# Recognizing a Helical Groove: A Minibinder Against a DUF2383 Protein

The target is a DUF2383 domain-containing protein from Pseudomonas, possibly shown here as one domain of a longer chain. Every structure and every binding outcome described below is calculated; none has been measured.

Target sequence: MPTLDKTIAHLTRLQAICVEGRRTCRLLASGAQDALLRDFLGERERDYSALIVCLQIQITTYGGRATWHVSLAGLWQRCWYELTSLFAPTNDRTRLEVALRLETRSRRGFESLLAQELSPEFHQQLDGYHQRTIAAVKQLQSALEQWPHLDTLKREHHPDSEQIDSERHPHKWGQGT

The site lies mostly on target helices. A nonpolar strip runs through Trp68, Leu72, Leu75, Trp76, Cys79, Leu83 and Phe87. Beside it are basic residues, Arg13, Arg101, Arg105 and Arg108, and two acids, Glu82 and Glu97.

The binder is a 65-residue minibinder, and its starting sequence is the first lead.

Starting binder sequence: SEEALARYILTGTRAIKRLARRNPDLAKEAANDFSDELDDILDAIYNGEDYFDIFLFLRRRRRRR

Structure prediction before any mutation:
Amino acid sequence: MPTLDKTIAHLTRLQAICVEGRRTCRLLASGAQDALLRDFLGERERDYSALIVCLQIQITTYGGRATWHVSLAGLWQRCWYELTSLFAPTNDRTRLEVALRLETRSRRGFESLLAQELSPEFHQQLDGYHQRTIAAVKQLQSALEQWPHLDTLKREHHPDSEQIDSERHPHKWGQGT
Amino acid sequence: SEEALARYILTGTRAIKRLARRNPDLAKEAANDFSDELDDILDAIYNGEDYFDIFLFLRRRRRRR
Repeated sequence: MPTLDKTIAHLTRLQAICVEGRRTCRLLASGAQDALLRDFLGERERDYSALIVCLQIQITTYGGRATWHVSLAGLWQRCWYELTSLFAPTNDRTRLEVALRLETRSRRGFESLLAQELSPEFHQQLDGYHQRTIAAVKQLQSALEQWPHLDTLKREHHPDSEQIDSERHPHKWGQGT
Repeated sequence: SEEALARYILTGTRAIKRLARRNPDLAKEAANDFSDELDDILDAIYNGEDYFDIFLFLRRRRRRR
């Protein structure tokens, strides 16, 4: 297989992941009950939006064209969308689980692309986004580990107490900037 | 072949949707496993591996059951 076709295929795969990632972040943010979760998802959505553009520029630079590999990535993206729609989240814990799976998939896509021969400038650009994705995975894992404690505190103090700041983790969500 | 892999993706998606009606928790686990498997398969394709090797990869996963 020519090295150029392989690089175009990895660019296209990561772009497909980013297209779904943008849509997923928008959907999760629209339903998110916690404001810090909404802010986090907004930051991730902006990263996916920027990545879609920069990946398209690189695909165009390599003279990329539709191949059956591109068609398979598109088919997989559509099937992934159908499967995730079956389990639409109704609470923030489930939204965190969906977000974690998205970011883990993105991290893998970055690893696969960064293993290809890329220009130093583009590699550096991707490294920045890659590190933010790694941080997002860690932040989501930490939030899920803490969730039983946070949920218990919310239930104990929910009726009339608005001074309890039990859902607040601002330093965890703000570290992605 | 390309047709065989596309059929595998579509068939697997339909099977998971059908399972979701009976056992949503199991279907969620199956969807995650299928997603990871397809990411492995697509990585192999994008690294230029032969379609035959992809087919053997699928059989190896099934064999462990």

In the starting model, binder helix 1 lays Leu5, Ile9, Leu10, Thr13 and Ile16 along the nonpolar strip. Binder helix 2 brings Asp39, Asp40 and Asp43 to the target's arginines, while Tyr46 sits near Ala9, His10, Arg13 and His69.

## Trial 1: Ile9Asp and Lys17Trp

Relative to the current lead, Ile9Asp with Lys17Trp is predicted to disfavor complex formation with the target. The lead stays as it was. In helix 1, Ile9 packs against target Leu75 and Cys79, while Lys17 pairs with Glu82 and touches Leu86. The model places neither replacement dependably. A likely reason is that Asp9 brings charge to a nonpolar patch and Trp17 gives up the charge that answers Glu82, though the two effects cannot be separated.

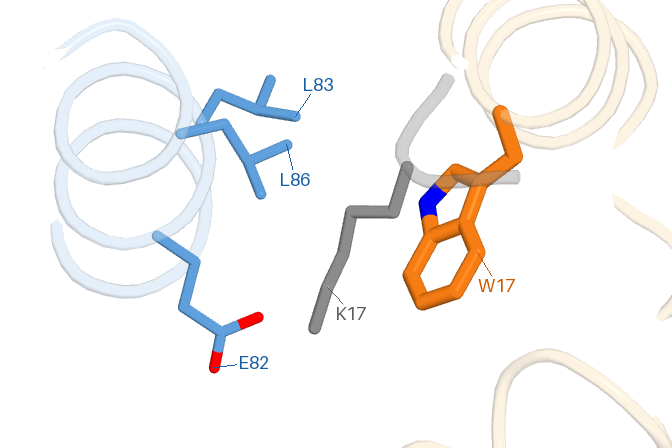
Lys17Trp laid onto the earlier design's pose, with the old side chain gray, the new one orange and target residues Glu82, Leu83 and Leu86 blue. Only one of the repeated predictions is pictured each time, with dashes for its possible hydrogen bonds; the text counts only contacts that most of the models share.

## Trial 2: Leu5His and Ser35Asp

The Leu5His and Ser35Asp variant probably binds about as strongly as the lead, by prediction, and is not carried forward. His5 still packs on target Leu72. In helix 2, Ser35 rests on Trp76 and Trp80; Asp35 keeps Trp80, loses Trp76 and forms salt bridges with Arg101 and Arg105. Elsewhere, binder Lys28 loses its salt bridge with Glu97. The new charge pairs may be offset by these losses.

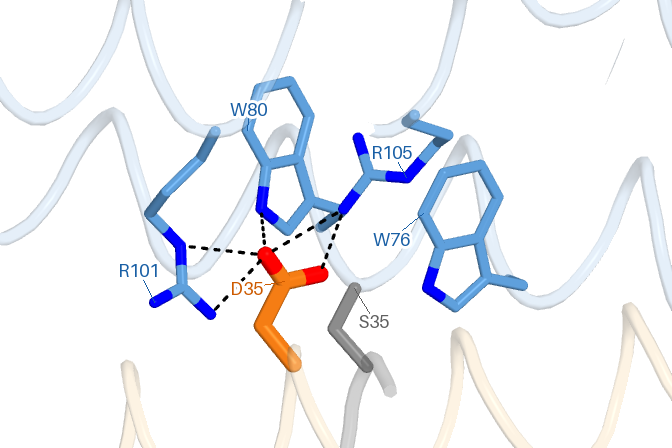
Ser35Asp beside target residues Trp76, Trp80, Arg101 and Arg105.

## Trial 3: Asp39Ile and Asp40Glu

Evaluated here are Asp39Ile and Asp40Glu, in the middle of helix 2. This binder is predicted to bind more weakly than the current lead, which remains in place. Asp39 forms salt bridges with target Arg13 and Arg105, and Asp40 forms one with Arg108. Neither new residue has a dependable modelled position. Ile39 cannot pair with arginine, which may explain part of the loss; Glu40 keeps the charge on a longer side chain, so its share is unclear.

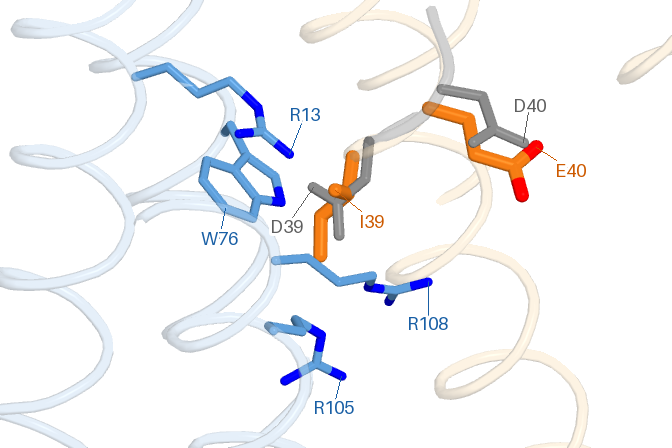
Asp39Ile and Asp40Glu near target residues Arg13, Trp76, Arg105 and Arg108.

## Trial 4: Ala27Tyr and Asp39Val

Under Ala27Tyr and Asp39Val, predicted affinity for the target goes down, and the lead is kept. Ala27, near the start of helix 2, is a small residue against target Phe87; Asp39 is again the partner of Arg13 and Arg105. The model settles on no clear placement for Tyr27 or Val39. Val39, being uncharged, presumably forfeits the salt bridges, but the much larger Tyr27 could also contribute.

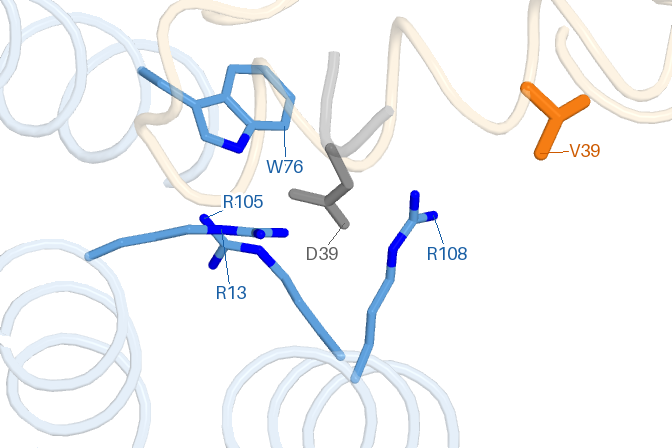
Asp39Val laid onto the earlier design's pose, near target residues Arg13, Trp76, Arg105 and Arg108.

## Trial 5: Tyr46Phe and Asn47Asp

The Tyr46Phe and Asn47Asp variant of the binder keeps its affinity, according to the prediction, and the lead is unchanged. Tyr46, late in helix 2, packs on target Ala9, His10, Arg13 and His69 and hydrogen-bonds to the backbone of His69. Phe46 loses that bond and the Ala9 contact but still packs on the other three. Asp47 retains the hydrogen bond Asn47 makes to His10. The aromatic ring probably preserves most of what matters here.

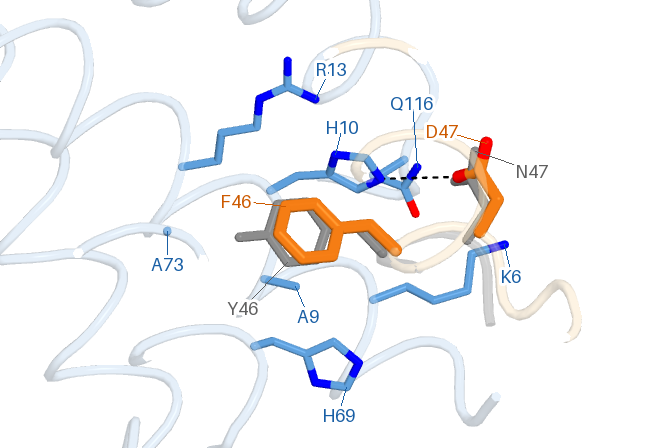
Tyr46Phe and Asn47Asp among target residues Lys6, Ala9, His10, Arg13, His69, Ala73 and Gln116.

## Trial 6: Glu2Val and Tyr46Gln

Relative to the current lead, Glu2Val with Tyr46Gln seems, in the prediction, to leave complex formation with the target unaffected. Neither mutation is adopted. At the start of helix 1, Glu2 packs on target Trp68, whereas Val2 packs on Leu72. Gln46 keeps contact with His10 and Arg13 and adds a hydrogen bond to Arg13, but loses Ala9 and His69. A polar, uncharged side chain may thus partly replace the tyrosine, though Val2 could be compensating.

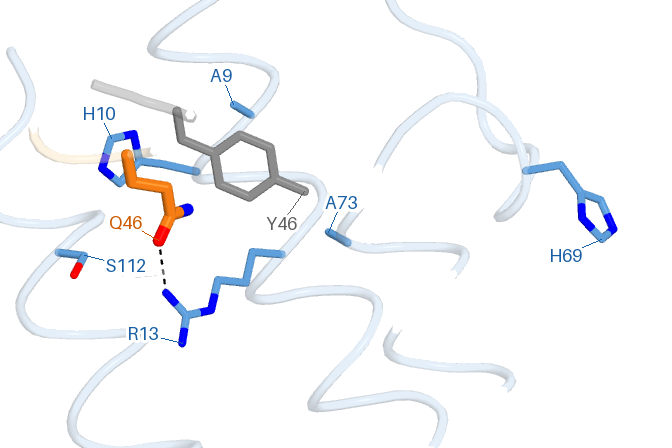
Tyr46Gln among target residues Ala9, His10, Arg13, His69, Ala73 and Ser112.

## Trial 7: Lys17Arg and Leu38Phe

The Lys17Arg and Leu38Phe variant probably binds as strongly as the lead, in computed terms, so the lead does not change. Arg17 repeats the contacts of Lys17: a salt bridge with target Glu82 and packing on Leu86. In helix 2, Leu38 packs on Trp76, and Phe38 reaches Leu72 as well, while binder Leu42 loses its own contact with Trp76. Both exchanges preserve the basic chemistry, positive for positive and nonpolar for nonpolar, which plausibly explains the small effect.

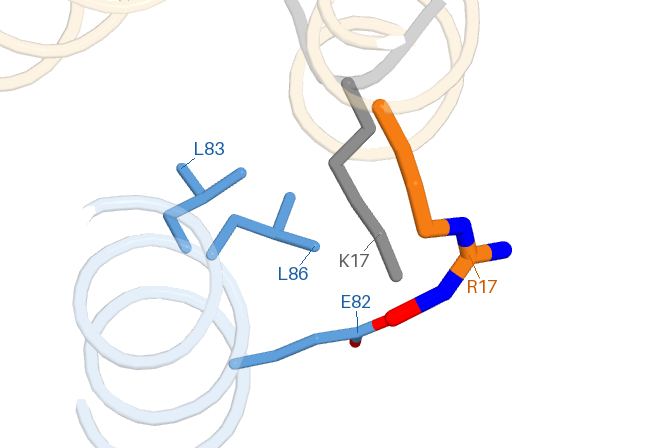
Lys17Arg beside target residues Glu82, Leu83 and Leu86.

## Trial 8: Ala31Ile and Asp39Pro

Evaluated next are Ala31Ile and Asp39Pro, both in helix 2. This binder is expected to bind more weakly than the current lead, which stands. Ala31 makes only light contact with target Leu83 and Phe87, and Asp39 holds its salt bridges to Arg13 and Arg105. Neither replacement is placed with confidence. Pro39 removes the acid and is also a poor fit for the middle of a helix, a likely source of trouble, although the bulkier Ile31 may share in it.

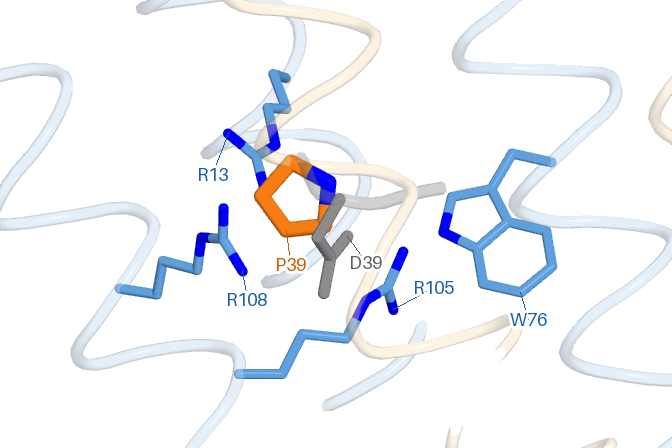
Asp39Pro laid onto the earlier design's pose, near target residues Arg13, Trp76, Arg105 and Arg108.

## Trial 9: Asn32Leu and Tyr46Phe

Under Asn32Leu and Tyr46Phe, predicted affinity for the target goes up by a large margin, and both mutations are carried forward in a new lead. Asn32 packs on and hydrogen-bonds to target Arg101; Leu32 gives up the bond and packs on Glu97 and Arg101. Phe46 now touches Ala9, Arg13, His69, Val70 and Ala73. Greater nonpolar contact around position 46 may help. Phe46 made no clear difference when paired with Asp47, so Leu32 may matter, but no trial isolates it.

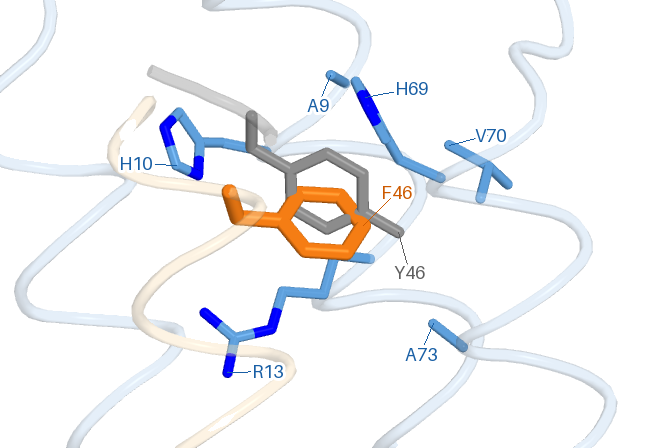
Tyr46Phe among target residues Ala9, His10, Arg13, His69, Val70 and Ala73.

## Trial 10: Ala31Glu and Tyr51Leu

The Ala31Glu and Tyr51Leu variant of the binder loses a great deal of affinity in the prediction, and the current lead is retained. Ala31 packs on target Leu83 and Phe87, while Tyr51, in helix 3, packs on Trp68. Neither Glu31 nor Leu51 has a reliable modelled pose. Glu31 would put a charge beside two nonpolar residues, and Leu51 lacks the aromatic ring that faces Trp68; either could be responsible.

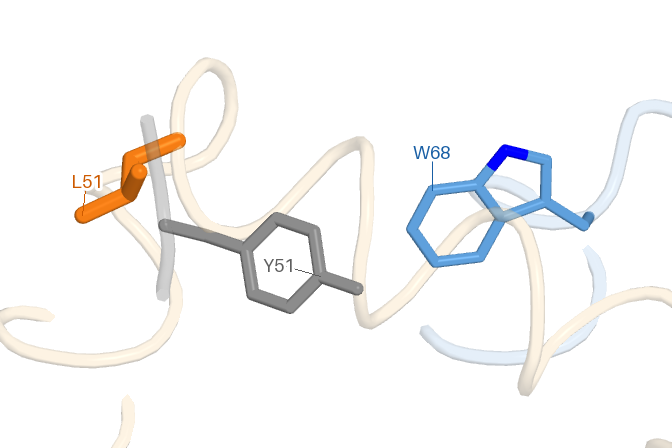
Tyr51Leu laid onto the earlier design's pose, beside target residue Trp68.

## Trial 11: Thr13Asn and Asp39Gln

Relative to the current lead, Thr13Asn with Asp39Gln is predicted to disfavor complex formation with the target, and neither is kept. Thr13, in helix 1, packs on target Cys79 and Leu83; Asn13 keeps Cys79, loses Leu83 and gains a hydrogen bond to Glu82. Gln39 still packs on Arg105 but has no charge for a salt bridge, a probable cost. Contacts from binder Ala20 and Ala27 to Phe87 also disappear.

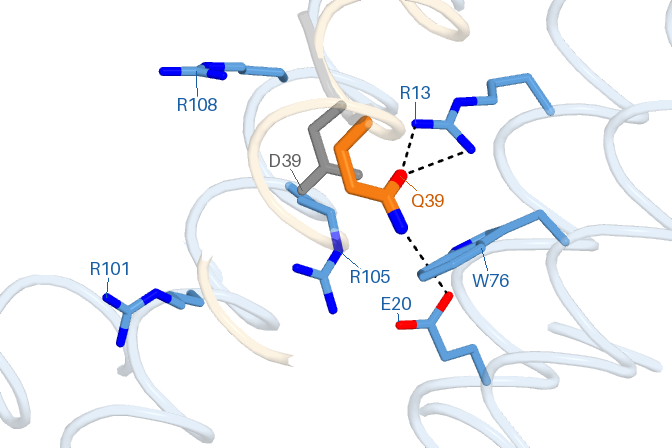
Asp39Gln near target residues Arg13, Glu20, Trp76, Arg101, Arg105 and Arg108.

## Trial 12: Glu2Ser and Ser35Thr

The Glu2Ser and Ser35Thr variant probably binds much less strongly, by prediction, and the lead holds. Ser2 has only a faint contact with target Trp68, where Glu2 packs. Ser35 packs on Trp76 and Trp80 and hydrogen-bonds to Arg105; Thr35 keeps only the Trp80 contact. Binder Ile9 and Phe34 also lose Trp76. The shorter Ser2 may cover Trp68 less well, but these modest substitutions do not fully explain so large a drop.

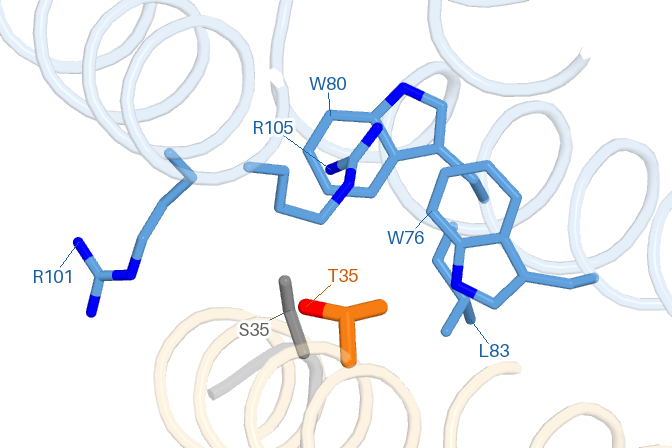
Ser35Thr near target residues Trp76, Trp80, Leu83, Arg101 and Arg105.

## Trial 13: Thr13Ile and Phe46Glu

Evaluated together are Thr13Ile and Phe46Glu. This binder is predicted to bind far more weakly than the current lead, which is unchanged. Ile13 packs on target Cys79 and Glu82, no longer on Leu83. Glu46 forms salt bridges with Arg13 and Arg105 but loses Ala9, His69, Val70 and Ala73. The whole pose shifts, and binder Glu2, Leu5 and Ile9 lose contacts with Trp68, Leu72 and Trp76. The new salt bridges probably do not repay the lost nonpolar packing.

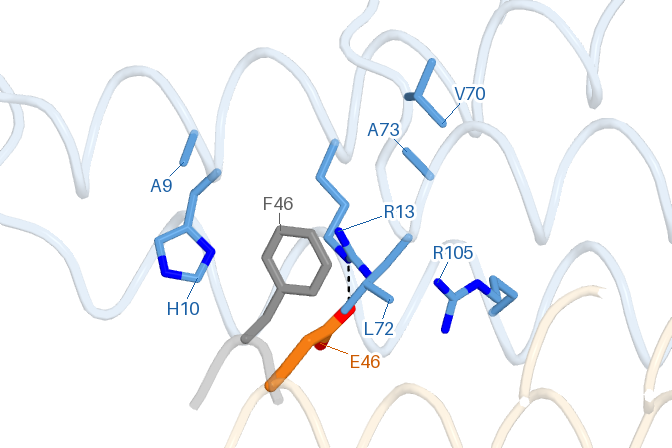
Phe46Glu among target residues Ala9, His10, Arg13, Val70, Leu72, Ala73 and Arg105.

## Trial 14: Ala27Met and Asp40Glu

Under Ala27Met and Asp40Glu, modelled affinity for the target goes down, and the lead is retained. Met27 packs on target Leu86 as well as Phe87, so it gains contact. Glu40, however, has no stable partner, where Asp40 has a salt bridge with Arg108. Losing that pairing may outweigh the added packing; the longer acid is evidently not an equivalent substitute in this model.

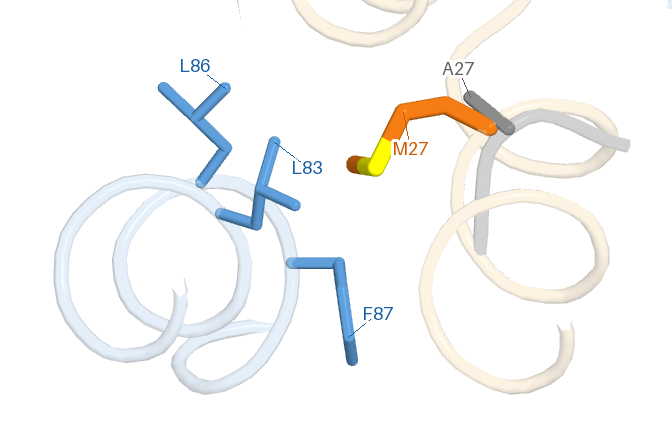
Ala27Met beside target residues Leu83, Leu86 and Phe87.

## Trial 15: Phe34Ile and Ile45Leu

The Phe34Ile and Ile45Leu variant of the binder loses affinity, as computed, and the lead is kept. Phe34 packs on target Trp76, while Ile34 hardly reaches it. Leu45 packs on Trp68 and His69, just as Ile45 does. The contacts therefore point to the lost aromatic ring at position 34 as the likelier cause, without proving it.

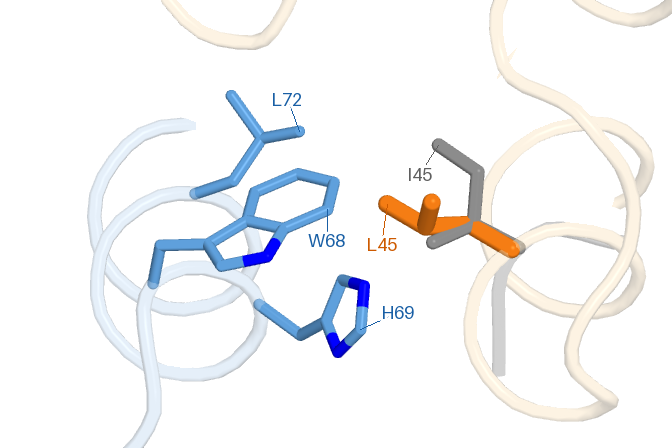
Ile45Leu beside target residues Trp68, His69 and Leu72.

## Trial 16: Lys28Arg and Leu38Met

Relative to the current lead, Lys28Arg with Leu38Met is predicted to favor complex formation with the target, and both mutations enter the new lead. Lys28 packs on target Phe87 and Thr94, hydrogen-bonds to Thr94 and pairs with Glu97. Arg28 keeps Phe87 and hydrogen-bonds to the backbone of Leu86, but loses the others. Met38 still packs on Trp76. Binder Leu32 gains Phe87 and Leu42 gains Arg13, while several small contacts vanish. This mixed balance does not clearly explain the gain.

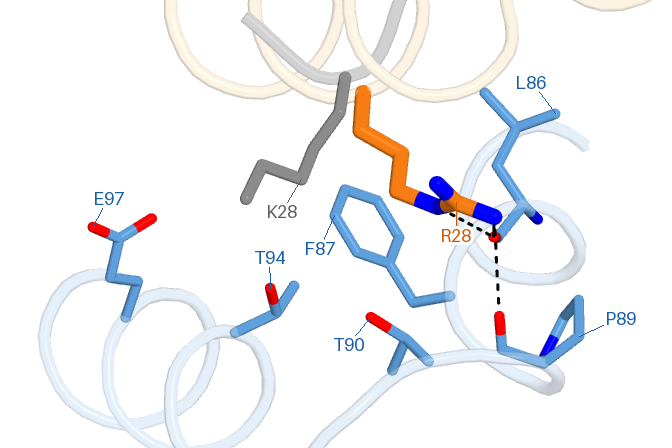
Lys28Arg near target residues Leu86, Phe87, Pro89, Thr90, Thr94 and Glu97.

## The Final Design

The last lead is the overall best. It carries Lys28Arg, Asn32Leu, Leu38Met and Tyr46Phe, and is predicted to bind far more strongly than the starting design.

Final binder sequence: SEEALARYILTGTRAIKRLARRNPDLAREAALDFSDEMDDILDAIFNGEDYFDIFLFLRRRRRRR

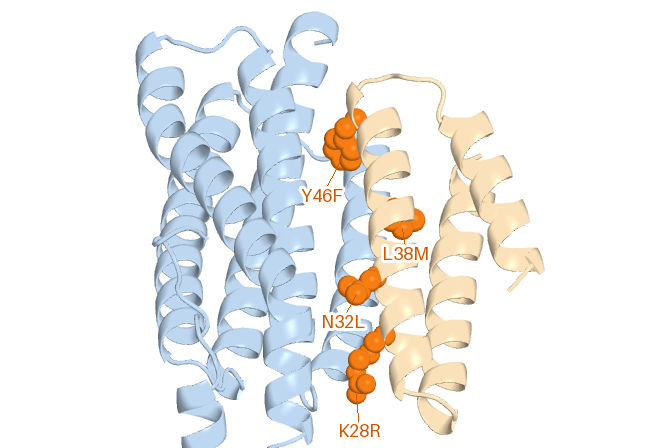
The whole final complex, with the target pale blue, the binder pale orange and the side chains that differ from the start shown as orange spheres.

## What This Target Wants from a Binder

The predictions favor a nonpolar face on helix 1, with Leu5, Ile9, Leu10, Thr13 and Ile16 along the target's Leu72 to Leu83 strip. Charge at position 9 is best avoided, and Thr13 is worth keeping, since both variants tried there come with losses. Position 17 suits a basic residue facing Glu82: arginine is tolerated, whereas tryptophan appears in a weaker pair.

On helix 2, acids facing the arginines look important. Every uncharged replacement of Asp39 accompanies a predicted loss, and so does each use of glutamate for Asp40. Because every one of these had a partner mutation, the pattern is suggestive rather than conclusive.

Position 46 favors an aromatic side chain, ideally phenylalanine alongside Leu32; glutamine is tolerated in one pairing, but glutamate is a poor prospect. Position 38 accepts leucine, phenylalanine or methionine against Trp76. Phe34 and Tyr51 are sensible aromatics to retain, and Ala27 and Ala31 are best left small near Phe87. Arginine at position 28 belongs to a favorable pair, though its own contribution is unresolved.

In short, the predictions favor matching the nonpolar strip with nonpolar side chains, and the arginines with aspartates already in place, rather than adding new charges where packing is needed.